The target is the plasmid stabilization protein from Geobacteraceae, shown here as a sequence that may be only one domain of it: MNIRFLEPAQNELDDAFDWYEMEQSGLGHRFLAEIQSALKRITVFPDSCSVIAPGLRRCMTRKFPYILVYGVERDTVIVVAVAHMHRRPRYWQGR

The starting binder is a nanobody, numbered sequentially from its first residue: QVQLQESGGGLVQAGGSLRLSCAASGNISSNDLTGWYRQAPGKEREFVAAILWGDTTIYADSVKGRFTISRDNAKNTVYLQMNSLKPEDTAVYYCASGTPDYWGQGTQVTVSS

No laboratory measurement backs anything below: the structures and the binding outcomes alike are computed predictions, and whether any of these designs really binds is unknown.

The first round puts leucine in place of Ile58, in CDR2. The variant, set against the current lead, is predicted to be an equivalent binder of the target, so Ile58 stays. In the lead, Ile58 rests against the target's Leu13, Asp14, Phe17 and Leu32. Leucine keeps all of these neighbors except Asp14. The two side chains are similar in size and equally greasy, which probably explains why the swap costs so little.

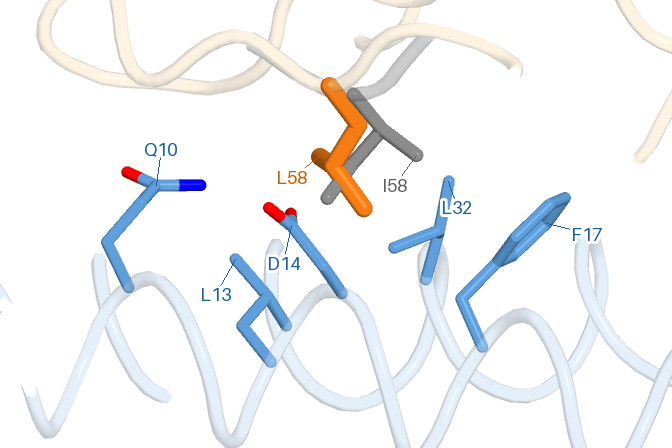
Leucine in place of Ile58 (old side chain gray, new one orange, target residues blue), with the target's Gln10, Leu13, Asp14, Phe17 and Leu32 drawn. In every panel, a dashed line is a polar contact in that particular model; the text counts only contacts that most of the models share.

The next round tries isoleucine in place of Asp32, in CDR1. This mutation is predicted to be strongly unfavorable for binding, and the lead keeps its aspartate. Asp32 itself does little in the starting model, only coming near the target's Gln36. With isoleucine the whole binder is modelled in a different place, where the new side chain sits against the target's Val69 and Ala81. Trading a charge for an exposed greasy group may favor that other site, though the contacts alone don't prove it.

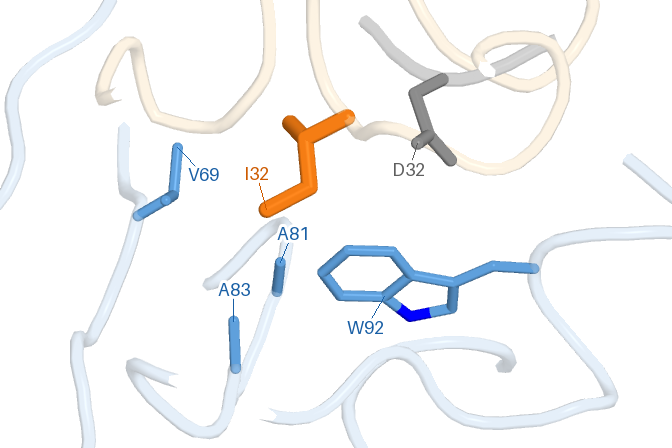
Isoleucine in place of Asp32, with the old binder laid onto the new pose and the target's Val69, Ala81, Ala83 and Trp92 drawn.

Now tyrosine in place of Leu52, in CDR2. The predicted affinity it confers trails that of the current lead by a wide margin, and Leu52 is retained. Leu52 lies on the target's helical surface, touching Leu32, Ile35 and Gln36. The tyrosine variant yields no binding arrangement the model trusts, so there are no new contacts to read. A likely reason is size: tyrosine is bulkier than leucine and brings a polar hydroxyl to a mostly greasy spot.

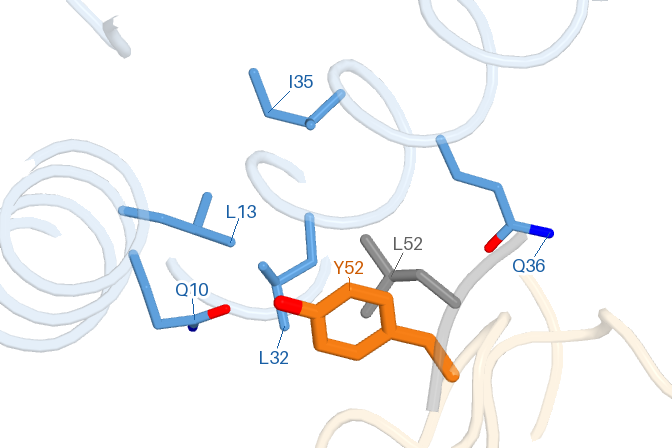
Tyrosine in place of Leu52, with the target's Gln10, Leu13, Leu32, Ile35 and Gln36 drawn.

Asparagine in place of Pro100, in CDR3: predicted binding deteriorates versus the current lead, and the proline remains. Pro100 sits against the target's His29. Asparagine finds no lasting partner on the target, and the neighboring Thr99 also loses its contact with the target's Ala33. Asparagine is more polar than proline, so it is probably less at ease against the face of the histidine.

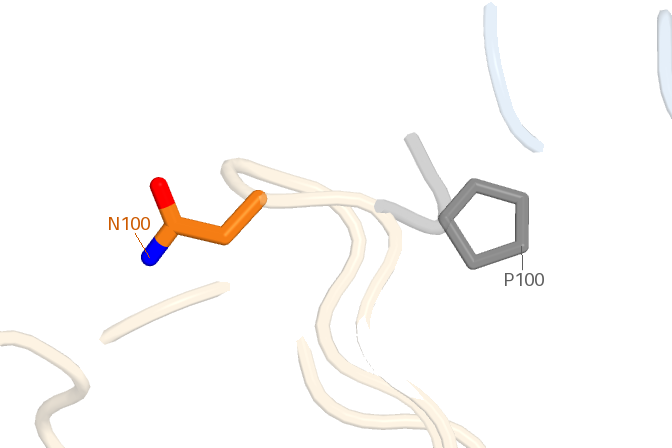
Asparagine in place of Pro100, with the old binder laid onto the new pose and no target residue close enough to draw.

Here's my read on lysine in place of Leu33, in CDR1: probably a large loss in affinity, if the model is right. The lead goes on unchanged. Leu33 is one of the busiest residues in the interface, nestled among the target's His29, Leu32, Ala33 and Gln36. With lysine, the model can't settle on a credible way for the two proteins to meet. The likely trouble is a positive charge placed where leucine had greasy neighbors.

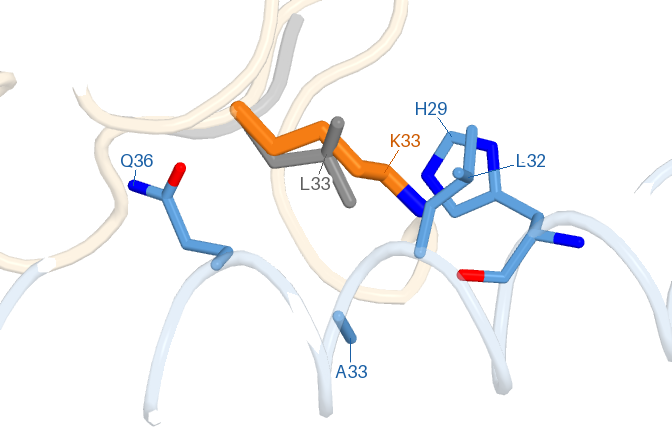
Lysine in place of Leu33, laid onto the earlier design's pose, with the target's His29, Leu32, Ala33 and Gln36 drawn.

Phenylalanine in place of Asn31, also in CDR1, is predicted to be neutral with respect to affinity for the target, and the lead keeps Asn31. The backbone of Asn31 hydrogen-bonds to the target's Gln36, and that bond is gone in the variant, whose phenylalanine makes no lasting contact. Elsewhere, Asp32 gains a salt bridge with the target's Lys40 and Trp53 gains packing on Gln36, while Trp53 loses its hydrogen bond to Thr43 and Thr99 its contact with Ala33. The gains and losses seem to offset each other.

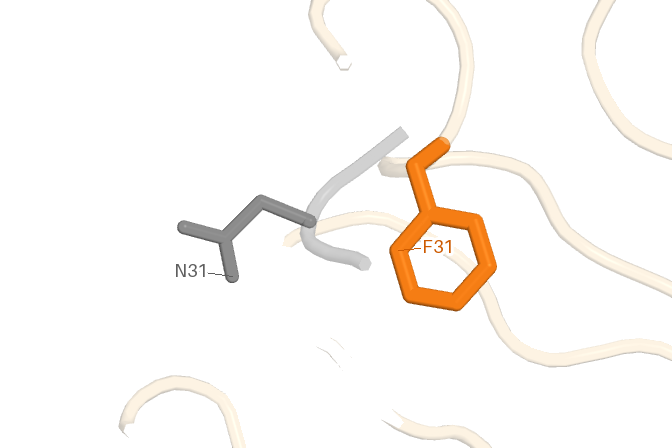
Phenylalanine in place of Asn31, with the old binder laid onto the new pose and no target residue close enough to draw.

Back at Leu33, this round tests aspartate. Set against the current lead, the variant is predicted to be a far weaker binder of the target, so leucine stays here too. The contacts at stake are the same: His29, Leu32, Ala33 and Gln36 on the target. Again no trustworthy arrangement emerges. Lysine and aspartate carry opposite charges and both fare very badly, which suggests that the position objects to charge itself rather than to its sign.

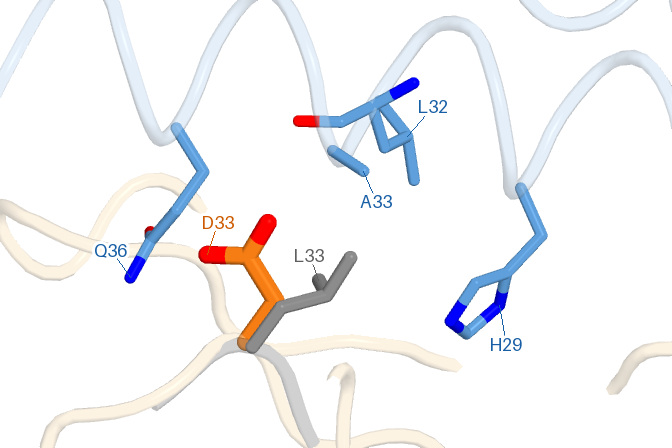
Aspartate in place of Leu33, laid onto the earlier design's pose, with the target's His29, Leu32, Ala33 and Gln36 drawn.

Alanine in place of Thr99, in CDR3, is predicted to be neutral for binding, and Thr99 is kept. The threonine lies against the target's Ala33. The smaller alanine only grazes His29, Arg30 and Ala33. Since trimming the side chain changes so little, the threonine's contact is probably a minor contributor.

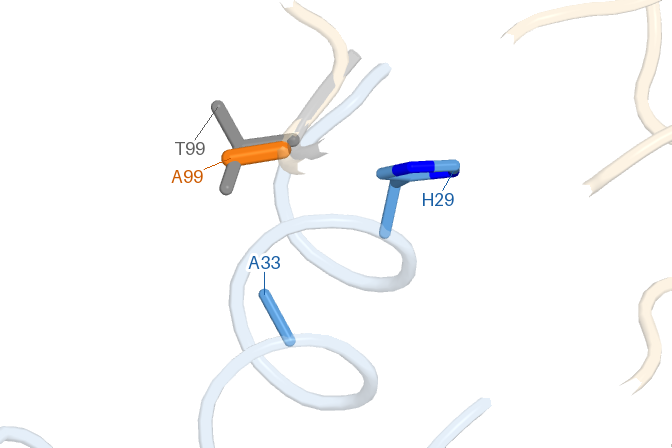
Alanine in place of Thr99, with the target's His29 and Ala33 drawn.

One residue earlier in CDR3, phenylalanine replaces Gly98. Its predicted affinity falls far short of the current lead's, and the glycine survives. Gly98 has no side chain to offer, but its backbone hydrogen-bonds to the target's His29. The phenylalanine packs on His29 instead, and that bond disappears. Leu33 and Pro100 both lose their hold on His29, and Thr99 lets go of Ala33; Trp53 picking up Gln36 doesn't make up for it. The large ring probably crowds out its neighbors.

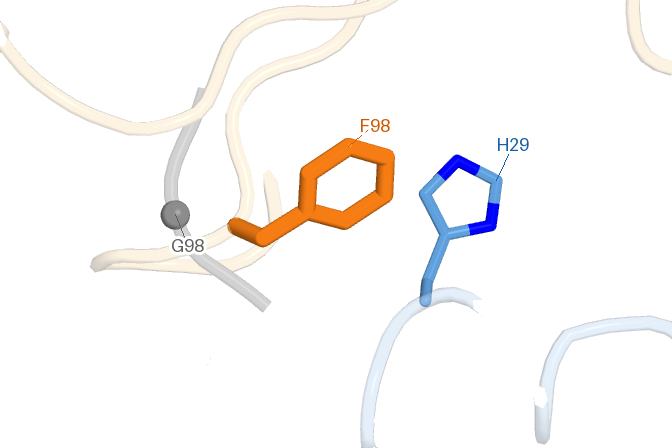
Phenylalanine in place of Gly98, with the target's His29 drawn.

Isoleucine in place of Trp53, in CDR2: predicted binding improves over the current lead, and this design becomes the new lead. Trp53 packs on the target's Leu39 and Lys40, hydrogen-bonds to Thr43, and has a backbone hydrogen bond to Gln36. Isoleucine keeps the backbone bond and the Leu39 contact, gives up Lys40 and Thr43, and gains packing on Ile3 and Gln36. A smaller, wholly greasy side chain probably suits Ile3 and Leu39 better.

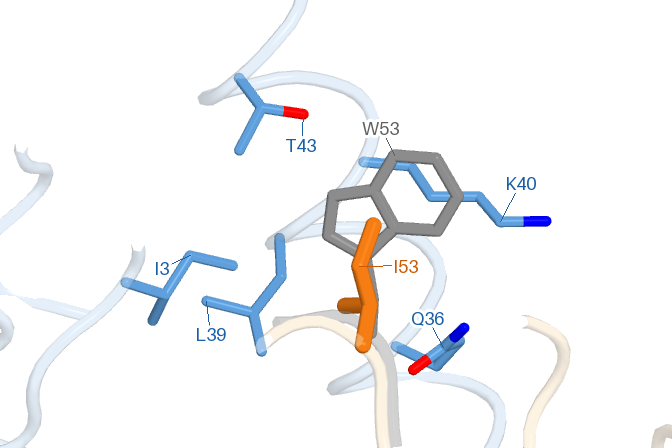
Isoleucine in place of Trp53, with the target's Ile3, Gln36, Leu39, Lys40 and Thr43 drawn.

With Ile53 now in the lead, the next mutation is phenylalanine in place of Leu52. Here's my read: probably a loss in affinity, on the model's evidence, so Leu52 holds its place. In this lead it packs on the target's Leu32 and Ile35. Phenylalanine reaches more of the target: Phe5, Leu13, Leu32, Ile35, Gln36 and Leu39. Arg45 also gains a backbone hydrogen bond to Ser25, and Phe47 gains packing on Glu21. Against that, Leu33 loses Gln36 and Ile58 loses Asp14. The longer contact list doesn't explain the loss; strain from the added bulk is one possibility.

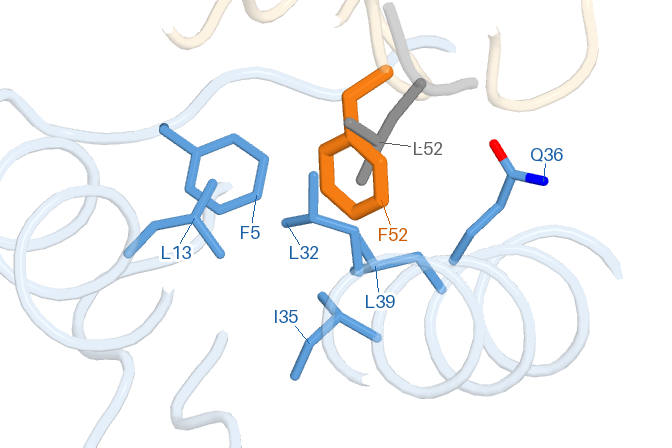
Phenylalanine in place of Leu52, with the target's Phe5, Leu13, Leu32, Ile35, Gln36 and Leu39 drawn.

Isoleucine in place of Asp32 comes up again, this time beside Ile53. The substitution is predicted to reduce affinity for the target severely, and Asp32 stays. In this lead the aspartate forms a salt bridge with the target's Lys40. The variant gives no reliable placement on the target at all. Isoleucine has no charge with which to answer the lysine, which probably accounts for part of the loss.

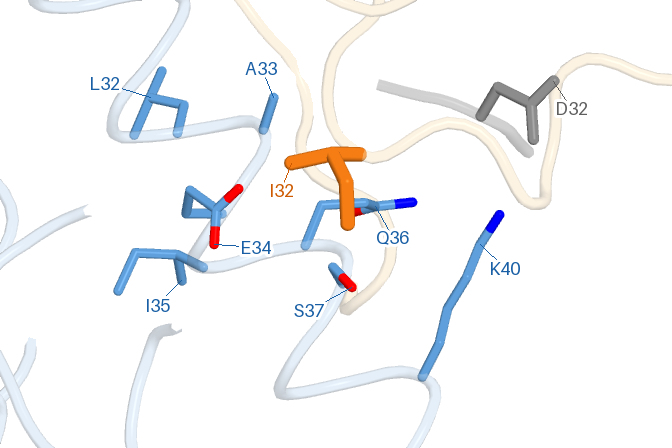
Isoleucine in place of Asp32 in the Ile53 design, laid onto the earlier design's pose, with the target's Leu32, Ala33, Glu34, Ile35, Gln36, Ser37 and Lys40 drawn.

Lysine in place of Ala50, at the start of CDR2, is set against the current lead next. It is predicted to be an equivalent binder of the target, and Ala50 is retained. The alanine merely brushes the target's Leu32. The lysine forms a hydrogen bond to His29, and Phe47 also moves onto that histidine. In exchange, Leu33 loses His29 and Leu32, and Leu52 loses Ile35. New polar contact seems to be paid for with greasy contact.

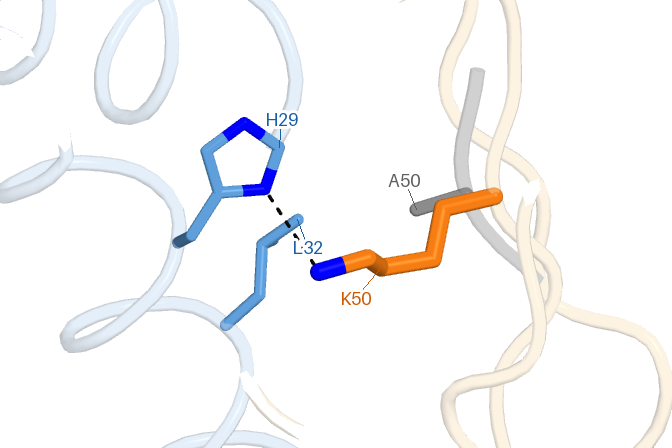
Lysine in place of Ala50, with the target's His29 and Leu32 drawn.

Valine in place of Leu52 is predicted to be unfavorable for binding, and the lead carries on with leucine. Leu52 packs on the target's Leu32 and Ile35; valine touches Gln36 instead and loses both greasy partners. Valine is one carbon shorter, so it probably can't fill the same space.

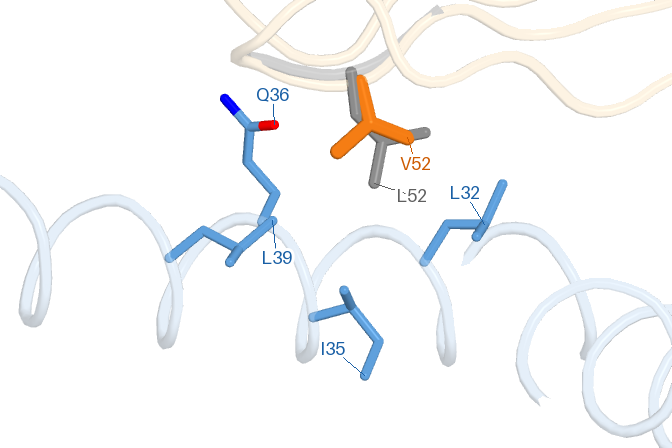
Valine in place of Leu52, with the target's Leu32, Ile35, Gln36 and Leu39 drawn.

Alanine in place of Gly54, in CDR2, follows. The affinity predicted for it trails that of the current lead, and Gly54 stays. The glycine scarcely meets the target's Ile3, whereas alanine packs on it. So the variant gains a greasy contact and still loses ground, and the contacts don't say why.

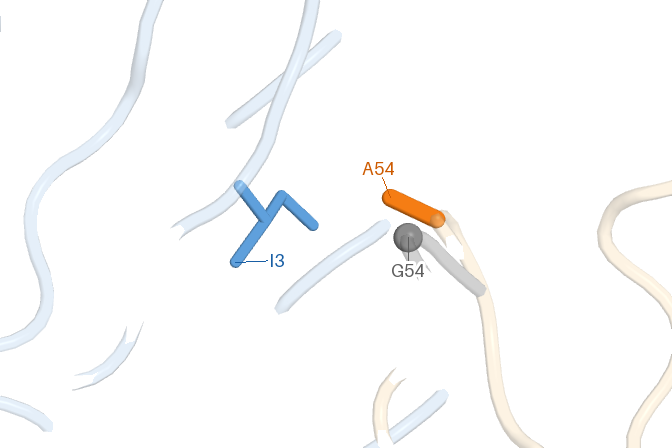
Alanine in place of Gly54, with the target's Ile3 drawn.

Arginine in place of Leu52: predicted binding deteriorates badly versus the current lead, and the leucine is kept. The residue it would replace lies on the target's Leu32 and Ile35. The model offers no dependable arrangement for the variant. Arginine is long and positively charged, a poor match for two greasy partners.

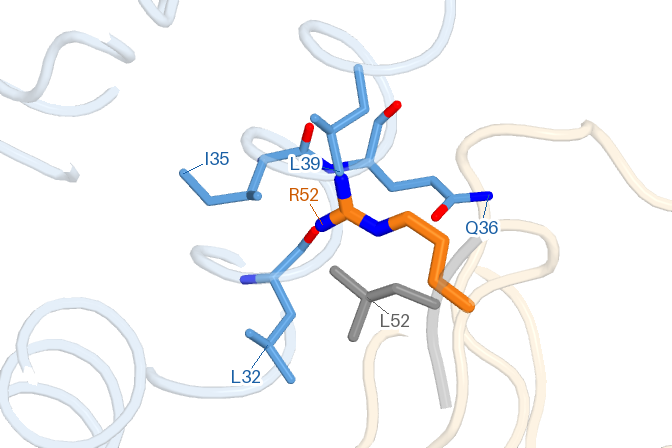
Arginine in place of Leu52, laid onto the earlier design's pose, with the target's Leu32, Ile35, Gln36 and Leu39 drawn.

Here's my read on glycine in place of Thr99: probably no real difference in affinity, as the model sees it. The lead remains as it was. Thr99 packs on the target's Ala33, and glycine comes only loosely near His29, Arg30 and Ala33. Alanine behaved the same way here, so this side chain seems to matter little.

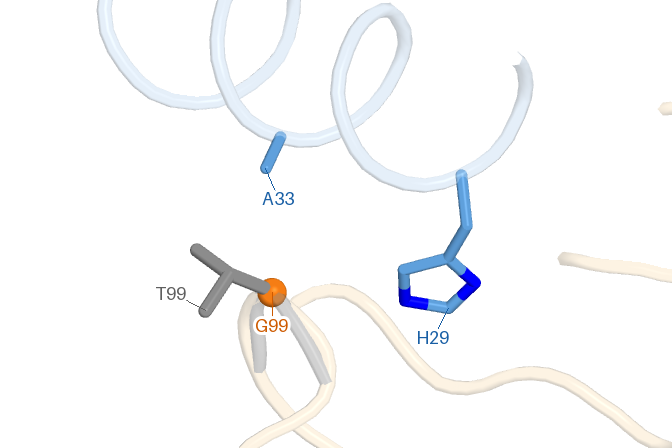
Glycine in place of Thr99, with the target's His29 and Ala33 drawn.

Glutamate in place of Leu52 is predicted to reduce affinity for the target drastically, so leucine stays once more. Its packing on the target's Leu32 and Ile35 has no counterpart, because the model reaches no convincing placement for the variant. Arginine and glutamate bring opposite charges and do equally poorly, so charge of either sign looks unwelcome here.

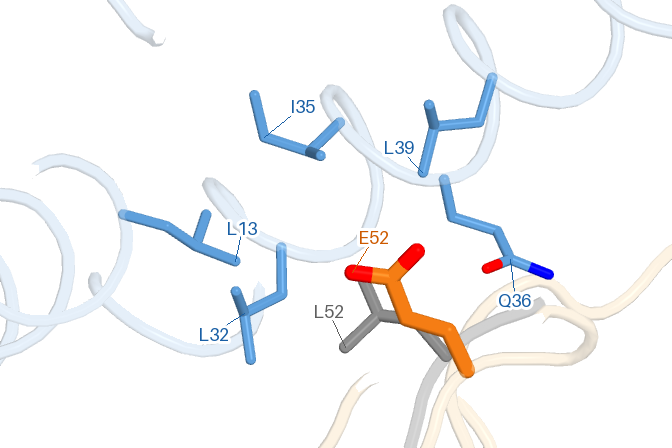
Glutamate in place of Leu52, laid onto the earlier design's pose, with the target's Leu13, Leu32, Ile35, Gln36 and Leu39 drawn.

This round places isoleucine at Thr56, in CDR2. Set against the current lead, the variant is predicted to be a stronger binder of the target, and it takes over as the lead. Thr56 packs on the target's Phe5. Isoleucine keeps that contact and adds Ile3. It is larger and greasier than threonine, which probably suits this greasy patch of strand.

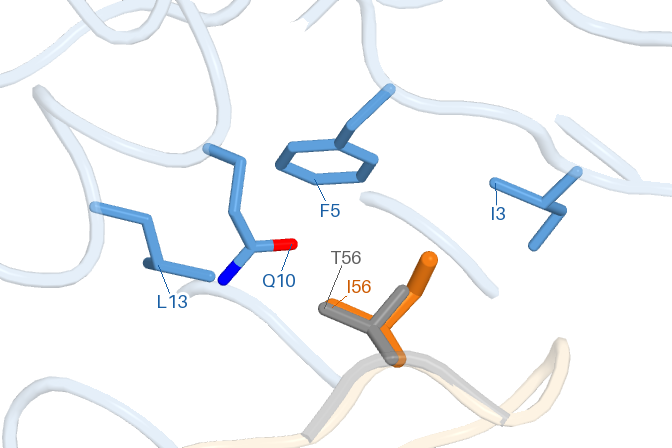
Isoleucine in place of Thr56, with the target's Ile3, Phe5, Gln10 and Leu13 drawn.

That design, carrying isoleucine at both 53 and 56, is the best of all those tried, and it is predicted to bind far better than the starting one: QVQLQESGGGLVQAGGSLRLSCAASGNISSNDLTGWYRQAPGKEREFVAAILIGDITIYADSVKGRFTISRDNAKNTVYLQMNSLKPEDTAVYYCASGTPDYWGQGTQVTVSS

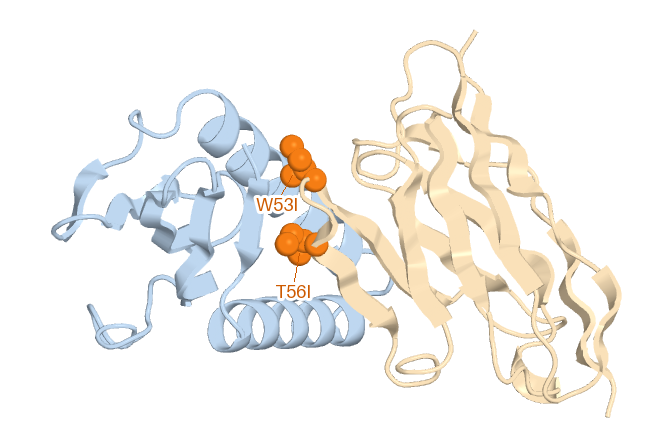
The whole final complex, with the target pale blue, the binder pale orange, and the side chains that differ from the start, Ile53 and Ile56, as orange spheres.

Taken together, the predictions favor a binder that lays a greasy CDR2 across the target's helices and the strand residues Ile3 and Phe5. Position 52 wants leucine: valine and phenylalanine cost affinity, and tyrosine, arginine and glutamate cost far more. Positions 53 and 56 favor isoleucine over the original tryptophan and threonine, and both isoleucines meet Ile3. Position 58 accepts isoleucine or leucine. In CDR1, position 33 wants leucine among His29, Leu32, Ala33 and Gln36, and a charge of either sign there is best avoided. Position 32 favors aspartate over isoleucine, perhaps because of Lys40, though that salt bridge isn't present in every model.

Glycine is favored at 98, where its backbone meets His29 and phenylalanine does great harm, and at 54, for reasons the contacts leave open. Proline is favored over asparagine at 100. Positions 31, 50 and 99 tolerate the changes tried, so they are reasonable places to adjust other properties. The broader caution is that extra contacts don't guarantee a better prediction: phenylalanine at 52 and alanine at 54 both gain some and still fall behind.